# Binding an exposed strand on (R)-specific enoyl-CoA hydratase

An exposed β-strand poses a chemical problem. Its backbone offers hydrogen bonds and its charged side chains offer polar partners, but water already satisfies both, so a binder must repay the cost of displacing that water. Here the strand belongs to a bacterial (R)-specific enoyl-CoA hydratase, and its partner is an 83-residue minibinder.

Target sequence: MLLGKKRKLGRKLTEIQVGEKLELTEKIEDKDLLLYLGLTNDANPLYIQHDYASQTPFKKPIVPSIMLTGIITSAVSKYLPGPGSHIISQDIAFPKPVYHYATIQFLFEVAEVNDEDHSIVMNILGTDDNQQTVIKGSITVCPPHRLEPMESSALENF

Starting binder sequence: SNLDVDAAVARASANLAASKYPNTILVFPYDDYNDLVIIIKEDGEITLRAAGKVMTFTLDLDDGEFPKKLKKQLEKFLKEVAQ

Predicted complex (target, then binder):
């Protein structure tokens, strides 16, 4: 049961090691596009207009890159390091377009743990069902500062 | 549920074969509102989480039957989640 009477924090810096991985599978559904448009007012015709997109080399509407970044940042907030994390910076490339209903495998791997900066760097790779790289880069994250009681459950700590 | 159990087990097994690990977290869609989270610690402790339910058990990560044993536990867990 997740509802806990107080929020559980993610992993503190000393609990994270180089080589740790997070892998998640996401299917990109077009209902999320409506939420993206409502949040951002980004009505770029490449994202929403089939008649425009069909005239481009993309041939049909593509998933906004920021939606893909949202999956990345949500995964950081949920899983690694988890709740209480702050994203310091991102350096993300989108080498190939992602289309709606694609299934993307995201792999995060801890590449650095920096005690001096209270930060980690994770490499990120996103691949589609054809094994093509659609996302590549890194993210620098400040793990939560541990301010809660020492006791924790297996659900909150990896 | 949208979960492909055989695919989830295959991904878990492939991750273990590819690396000497530290901890691994695998996240799969379960239904419209929930994910299945598989947490594998380097000591062999495995936690399954979905829809507010949790199951924890230990497997030998070097066991050649790891995929079969994981699948059995995952299927047991998913029956409990569906109740």
């Amino acid at each position: 049961m997740l509802l806990g009477k107080k929020r559980k924090l993610g992993r503190k810096l000393t609990e994270i090691q180089v080589g740790e991985k997070l892998e998640l599978t996401e299917k990109i559904e077009d209902k999320d596009l409506l939420l993206y448009l409502g949040l951002t007012n980004d009505a770029n015709p490449l994202y929403i207009q089939h008649d425009y997109a069909s005239q481009t080399p993309f041939k049909k509407p593509i998933v906004p890159s920021i939606m893909l970044t949202g999956i990345i940042t949500s995964a950081v907030s949920k899983y690694l390091p988890g709740p209480g994390s702050h994203i310091i910076s991102q350096d993300i490339a989108f080498p190939k377009p992602v289309y709606h209903y694609a299934t993307i495998q995201f792999l995060f791997e801890v590449a650095e743990v920096n005690d001096e900066d209270h930060s980690i760097v994770m490499n990120i790779l996103g691949t589609d069902d054809n094994q093509q790289t659609v996302i590549k880069g890194s993210i620098t994250v400040c793990p939560p500062h541990r301010l809660e009681p020492m006791e924790s459950s297996a659900l909150e700590n990896f | 549920s949208n979960l492909d159990v055989d695919a989830a087990v295959a991904r878990a097994s492939a991750n273990l074969a590819a690396s000497k690990y530290p901890n691994t977290i695998l996240v799969f869609p379960y239904d419209d509102y929930n994910d299945l989270v598989i947490i594998i610690k380097e000591d062999g402790e495995i936690t399954l989480r979905a829809a507010g339910k949790v199951m924890t058990f230990t497997l030998d990560l070097d066991d050649g039957e790891f995929p079969k044993k994981l699948k059995k536990q995952l299927e047991k867990f998913l029956k409990e989640v569906a109740q």

All structures and outcomes below are computed predictions, and none has been verified by measurement. Each design is built on and compared with the baseline, the best design so far.

## Val27→Met

Q: Does predicted binding rise after Val27→Met, in the binder's first strand?

A: No, it is predicted to fall. Val27 pairs its backbone with target Glu23 and rests against target Leu24 and Tyr79. With methionine, the binder cannot be placed reliably, so there are no new contacts to inspect. A short, branched side chain may fit better than a long, flexible one. Valine stays.

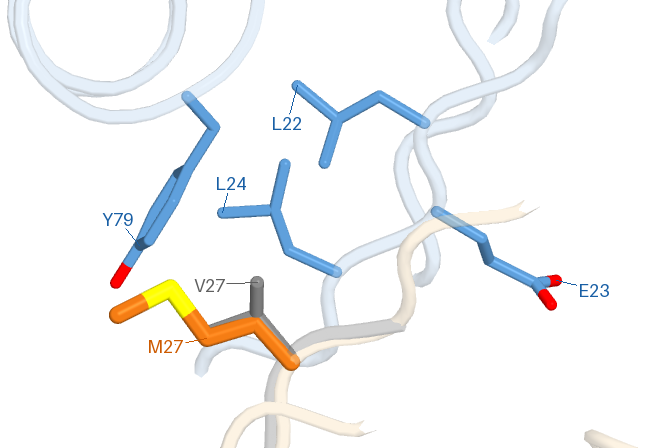
Val27→Met overlaid on the earlier pose, with the old side chain gray, the new one orange, and target Leu22, Glu23, Leu24 and Tyr79 blue. Here and below, any dashes link polar atoms that lie close in one sampled model; the discussion ignores those that don't recur across predictions.

## Asp35→Ile

Q: Is Asp35→Ile, in the binder's second strand, predicted to enhance affinity, reduce it or leave it alone?

A: It reduces predicted affinity. Asp35 hydrogen-bonds to target Tyr79, which an isoleucine side chain cannot do. That loss is a plausible cause, although the variant's position is too uncertain to confirm it. Aspartate stays.

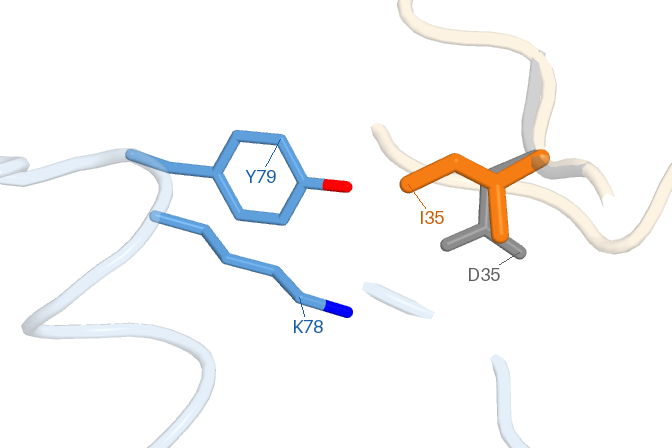
Asp35→Ile overlaid on the earlier pose, beside target Lys78 and Tyr79.

## Tyr21→Ala

Q: Is the design with Tyr21→Ala, in the loop before the binder's first strand, a poorer predicted binder than the baseline?

A: No, it is predicted to be far better. Tyrosine makes no consistent contact with the target, whereas alanine nestles against target Lys21. Binder Ser19 also gains hydrogen bonds to that lysine, and binder Arg11 meets target Gln105. Removing the bulky ring probably lets the loop settle closer. This design becomes the baseline.

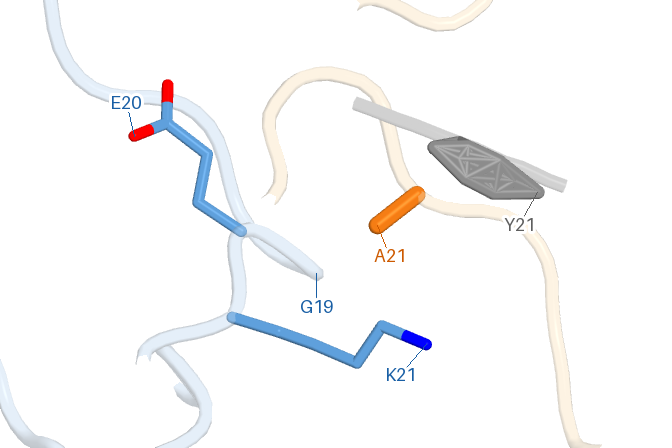
Tyr21→Ala beside target Gly19, Glu20 and Lys21.

## Pro22→Thr

Q: Is predicted binding lost with Pro22→Thr, in the same loop?

A: Yes, predicted binding declines sharply. Proline lies against target Gln17, Gly19 and Glu20. Threonine keeps only Gly19, adding a hydrogen bond to its backbone, while binder Asn15 loses its bonds to target Lys21. The new bond apparently cannot replace the fit of proline's rigid ring. Proline stays.

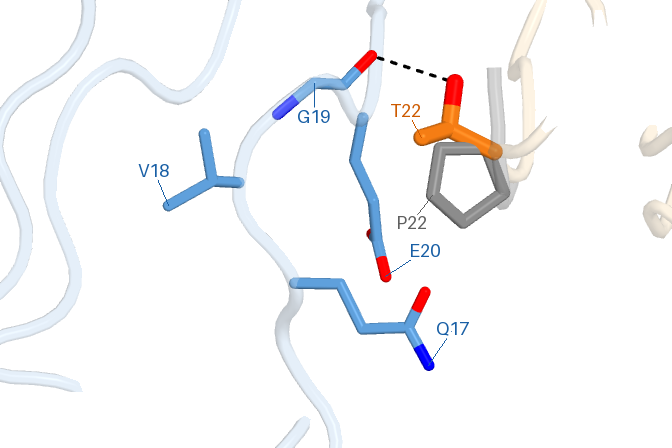
Pro22→Thr beside target Gln17, Val18, Gly19 and Glu20.

## Thr24→Asp

Q: Does modelled binding rise after Thr24→Asp, in the binder's first strand?

A: No, it falls steeply in the model. Threonine sits against target Lys21, but aspartate only grazes it despite their opposite charges. Binder Asn15 and Ser19 also lose backbone hydrogen bonds to that lysine. Aspartate is a poor strand former and costly to strip of water, which may outweigh the attraction. Threonine stays.

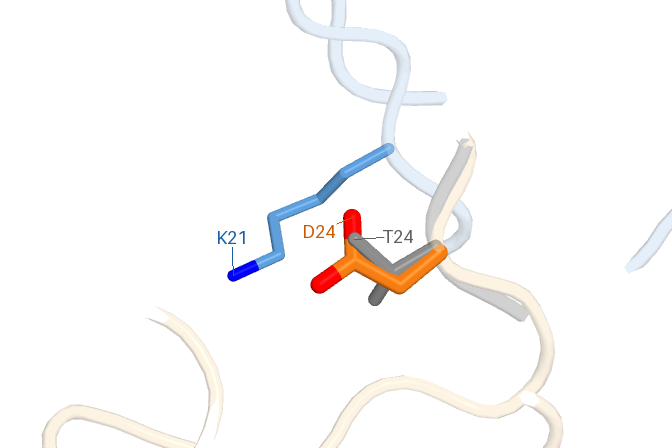
Thr24→Asp beside target Lys21.

## Val27→His

Q: Is Val27→His expected to be affinity-enhancing, affinity-reducing or affinity-neutral?

A: It is expected to be strongly affinity-reducing. As with methionine, no dependable bound arrangement emerges. The spot beside target Leu24 and Tyr79 seems to suit compact, nonpolar valine better than a larger, polar ring. The baseline is unchanged.

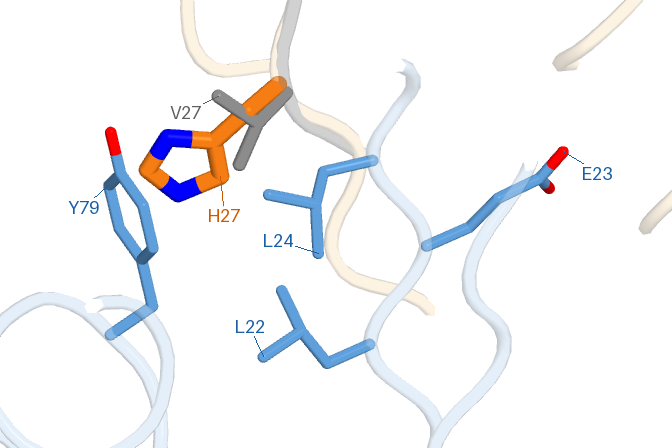
Val27→His overlaid on the earlier pose, beside target Leu22, Glu23, Leu24 and Tyr79.

## Asn23→His and Thr24→Phe

Q: Do Asn23→His and Thr24→Phe, neighbours in the binder's first strand, give a poorer predicted binder than the baseline?

A: Yes, it is predicted to be poorer. Histidine keeps asparagine's contact with target Glu20 and backbone pairing with target Lys21, and adds a hydrogen bond to target Arg11. Phenylalanine touches target Lys21, as threonine does. However, binder Asn15 loses its bonds to that lysine, and binder Arg11 leaves target Gln105. The extra bulk may displace the binder's helix, though neither edit can be blamed alone. Both are dropped.

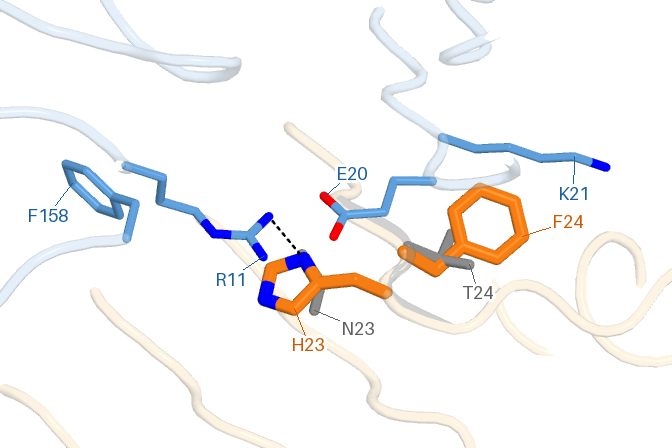
Asn23→His and Thr24→Phe with target Arg11, Glu20, Lys21 and Phe158.

## Leu26→Arg

Q: Is modelled binding lost with Leu26→Arg, further along the binder's first strand?

A: Yes, modelled binding declines. Arginine retains leucine's contact with target Glu23 and adds a salt bridge to it, but binder Asn15 loses its bonds to target Lys21. An exposed salt bridge often earns little, because water already stabilises both charges. Leucine stays.

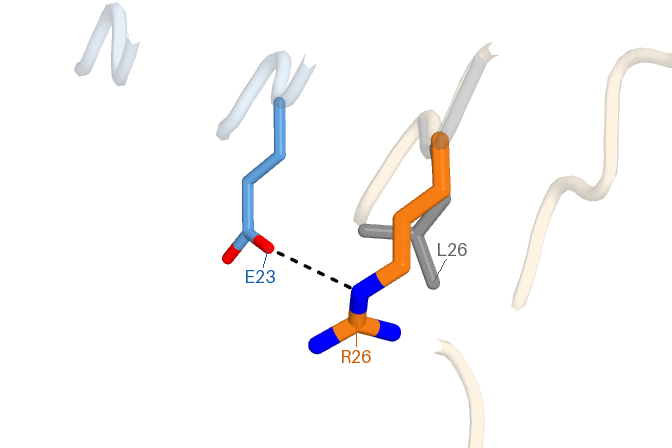
Leu26→Arg beside target Glu23.

## Leu26→Phe

Q: Does computed binding rise after Leu26→Phe?

A: No, computed binding falls. The ring still lies against target Glu23, yet binder Asn15 and Ser19 lose hydrogen bonds to target Lys21. Together with the arginine result, this suggests that larger side chains here disturb the nearby polar network, whatever their charge. The baseline stands.

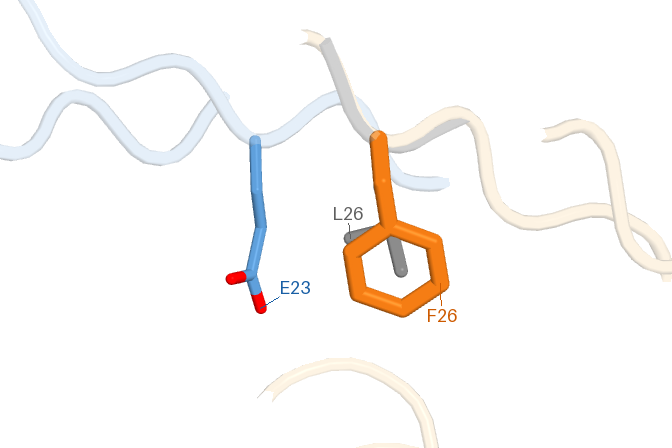
Leu26→Phe beside target Glu23.

## Pro22→Val

Q: Does Pro22→Val, in the binder's loop, enhance, reduce or preserve predicted affinity?

A: It greatly reduces predicted affinity. Valine touches target Glu20 but gives up proline's contacts with target Gln17 and Gly19. Hydrogen bonds from binder Asn15 and Ser19 to target Lys21 go too. A nonpolar side chain of similar size is apparently not enough, and proline remains.

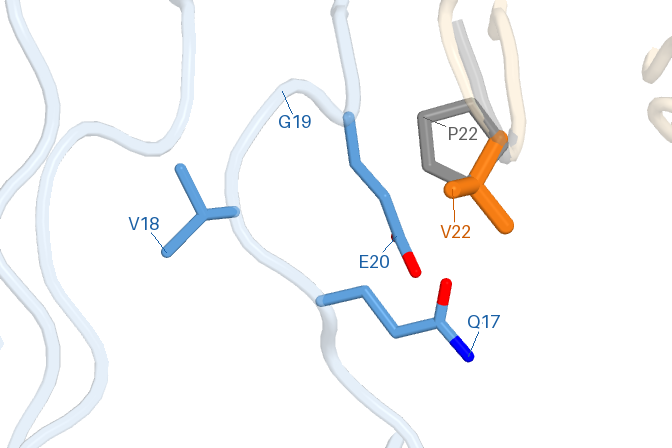
Pro22→Val beside target Gln17, Val18, Gly19 and Glu20.

## Pro22→Ala

Q: Is the Pro22→Ala design expected to bind more poorly than the baseline?

A: Yes, it is expected to bind far more poorly. Alanine reaches target Gly19 and Glu20 but misses Gln17. Binder Val27 gains a backbone bond with target Thr25, while binder Asn15 and Ser19 lose bonds to target Lys21. Alanine, valine and threonine all lack the ring that restrains proline's backbone, so loop shape is a likely common cause. The edit is dropped.

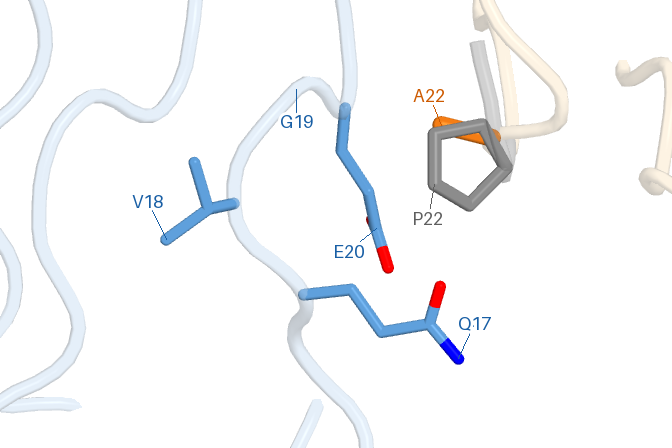
Pro22→Ala beside target Gln17, Val18, Gly19 and Glu20.

## Pro22→Asn and Val27→Tyr

Q: Is predicted binding lost when the binder carries both Pro22→Asn and Val27→Tyr?

A: Yes, it is predicted to decline severely. The edits replace the proline against target Gln17, Gly19 and Glu20 and the valine against target Leu24 and Tyr79. The model finds no trustworthy placement, and the two effects cannot be separated. Neither edit is kept.

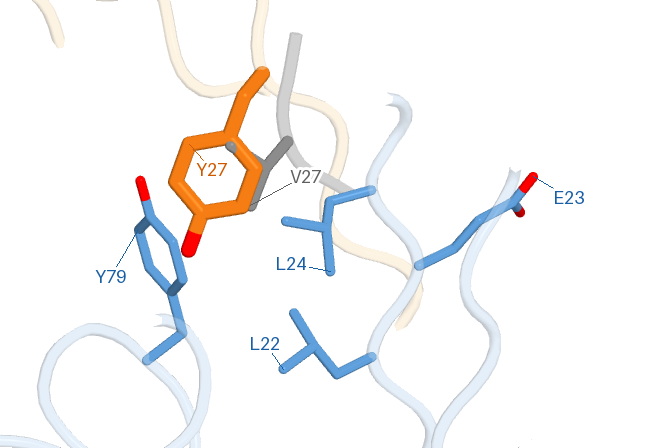
Val27→Tyr overlaid on the earlier pose, beside target Leu22, Glu23, Leu24 and Tyr79.

## Ile25→Trp

Q: Does predicted binding rise after Ile25→Trp, in the middle of the binder's first strand?

A: No, predicted binding falls a long way. Tryptophan preserves isoleucine's backbone bonds with target Lys21 and Glu23 and its contacts with target Leu22 and Tyr79, and also reaches target Arg11. Meanwhile, binder Asn15 loses hydrogen bonds to target Lys21 and Glu23, and binder Arg11 leaves target Gln105. Making room for the large ring may shift the helix. Isoleucine stays.

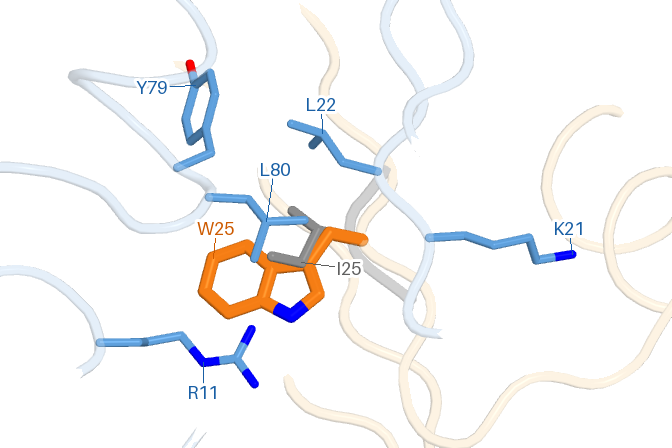
Ile25→Trp among target Arg11, Lys21, Leu22, Tyr79 and Leu80.

## Asn15→Ser and Arg49→Glu

Q: Are Asn15→Ser, in the binder's first helix, and Arg49→Glu, in its third strand, together predicted to be affinity-enhancing, affinity-reducing or affinity-neutral?

A: They are predicted to be affinity-enhancing. Serine hydrogen-bonds to target Lys21 and Glu23 just as asparagine does, using a shorter side chain. Arg49 has no lasting target contact, and glutamate only brushes target Met1, Leu2 and Leu3. These contacts do not explain the gain, and neither edit can take sole credit. Both enter the baseline.

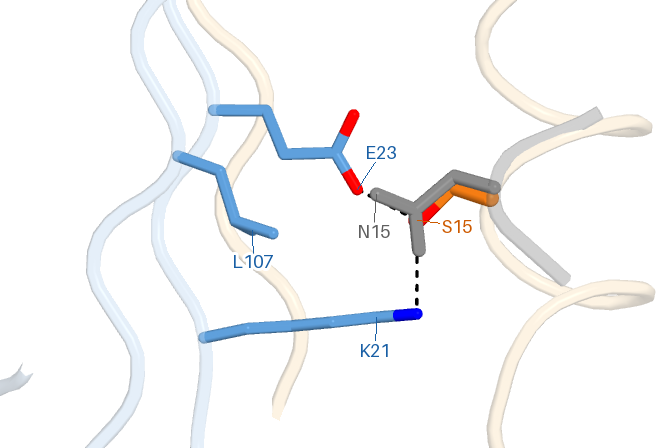
Asn15→Ser beside target Lys21, Glu23 and Leu107.

## Asn23→Val

Q: Does Asn23→Val, at the start of the binder's first strand, make a poorer modelled binder than the baseline?

A: No, the modelled binder is better. Valine keeps the contact with target Glu20 and the backbone bond with target Lys21, and binder Ile25 now reaches target Leu80. Valine's branched side chain favors strand geometry, so it may steady the pairing. This design becomes the baseline.

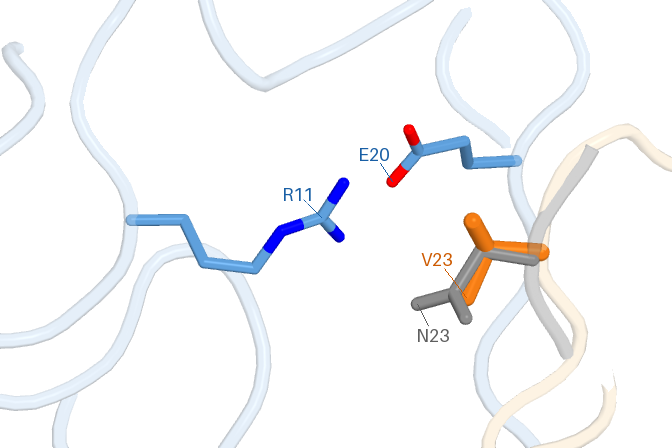
Asn23→Val beside target Arg11 and Glu20.

## Ser15→Tyr

Q: Is computed binding lost with Ser15→Tyr, in the binder's first helix?

A: Yes, computed binding declines. Tyrosine leans on target Glu23 but gives up serine's hydrogen bonds to it and to target Lys21, and binder Thr24 parts from that lysine. Elsewhere, binder Glu49 meets target Lys6, and binder Gly52 and Val54 form backbone bonds with target Lys6 and Gly4, respectively. These additions apparently do not repay the losses. Serine stays.

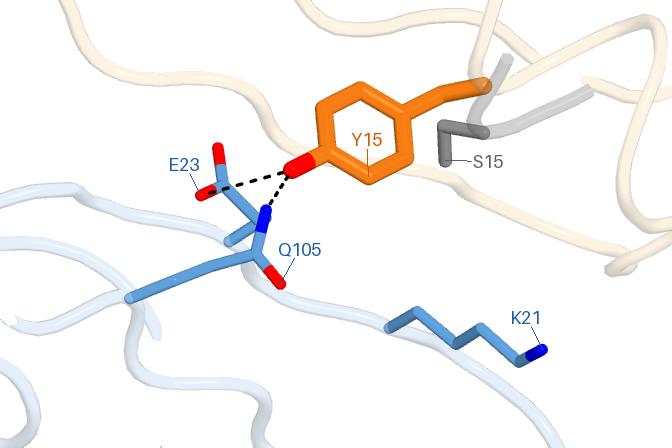
Ser15→Tyr beside target Lys21, Glu23 and Gln105.

## What this target wants from a binder

The best design overall carries Asn15→Ser, Tyr21→Ala, Asn23→Val and Arg49→Glu. It is predicted to bind far better than the start, and its interface is modelled with confidence.

Final binder sequence: SNLDVDAAVARASASLAASKAPVTILVFPYDDYNDLVIIIKEDGEITLEAAGKVMTFTLDLDDGEFPKKLKKQLEKFLKEVAQ

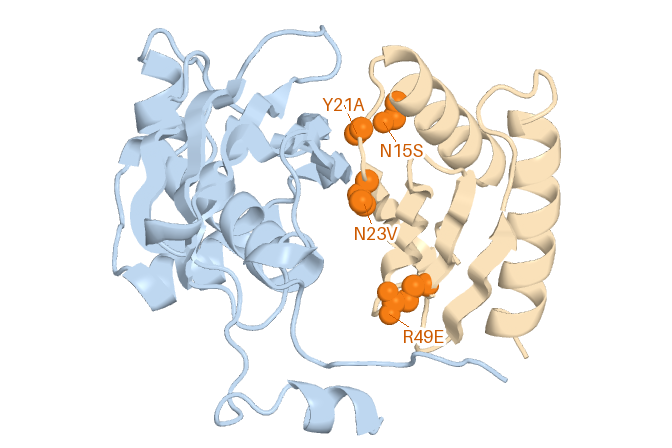
The whole final complex, with the target pale blue, the binder pale orange and side chains that differ from the start as orange spheres.

The predictions favor a binder strand whose Val23, Ile25 and Val27 pair backbone to backbone with target Lys21 and Glu23. These positions suit branched, nonpolar side chains of modest size, with Ile25 against target Leu22 and Leu80. Between them, binder Thr24 and Leu26 rest on target Lys21 and Glu23. Target Tyr79 takes nonpolar contact from binder Val27 and Val37 and a hydrogen bond from binder Asp35.

Ahead of the strand, the predictions favor small hydrogen-bonding residues at binder positions 15 and 19, alanine rather than tyrosine at 21, and proline at 22. They disfavor added bulk at 15 and 25 through 27, aspartate at 24, and isoleucine at 35. Above all, they warn against gaining a new contact at the expense of the hydrogen bonds around target Lys21.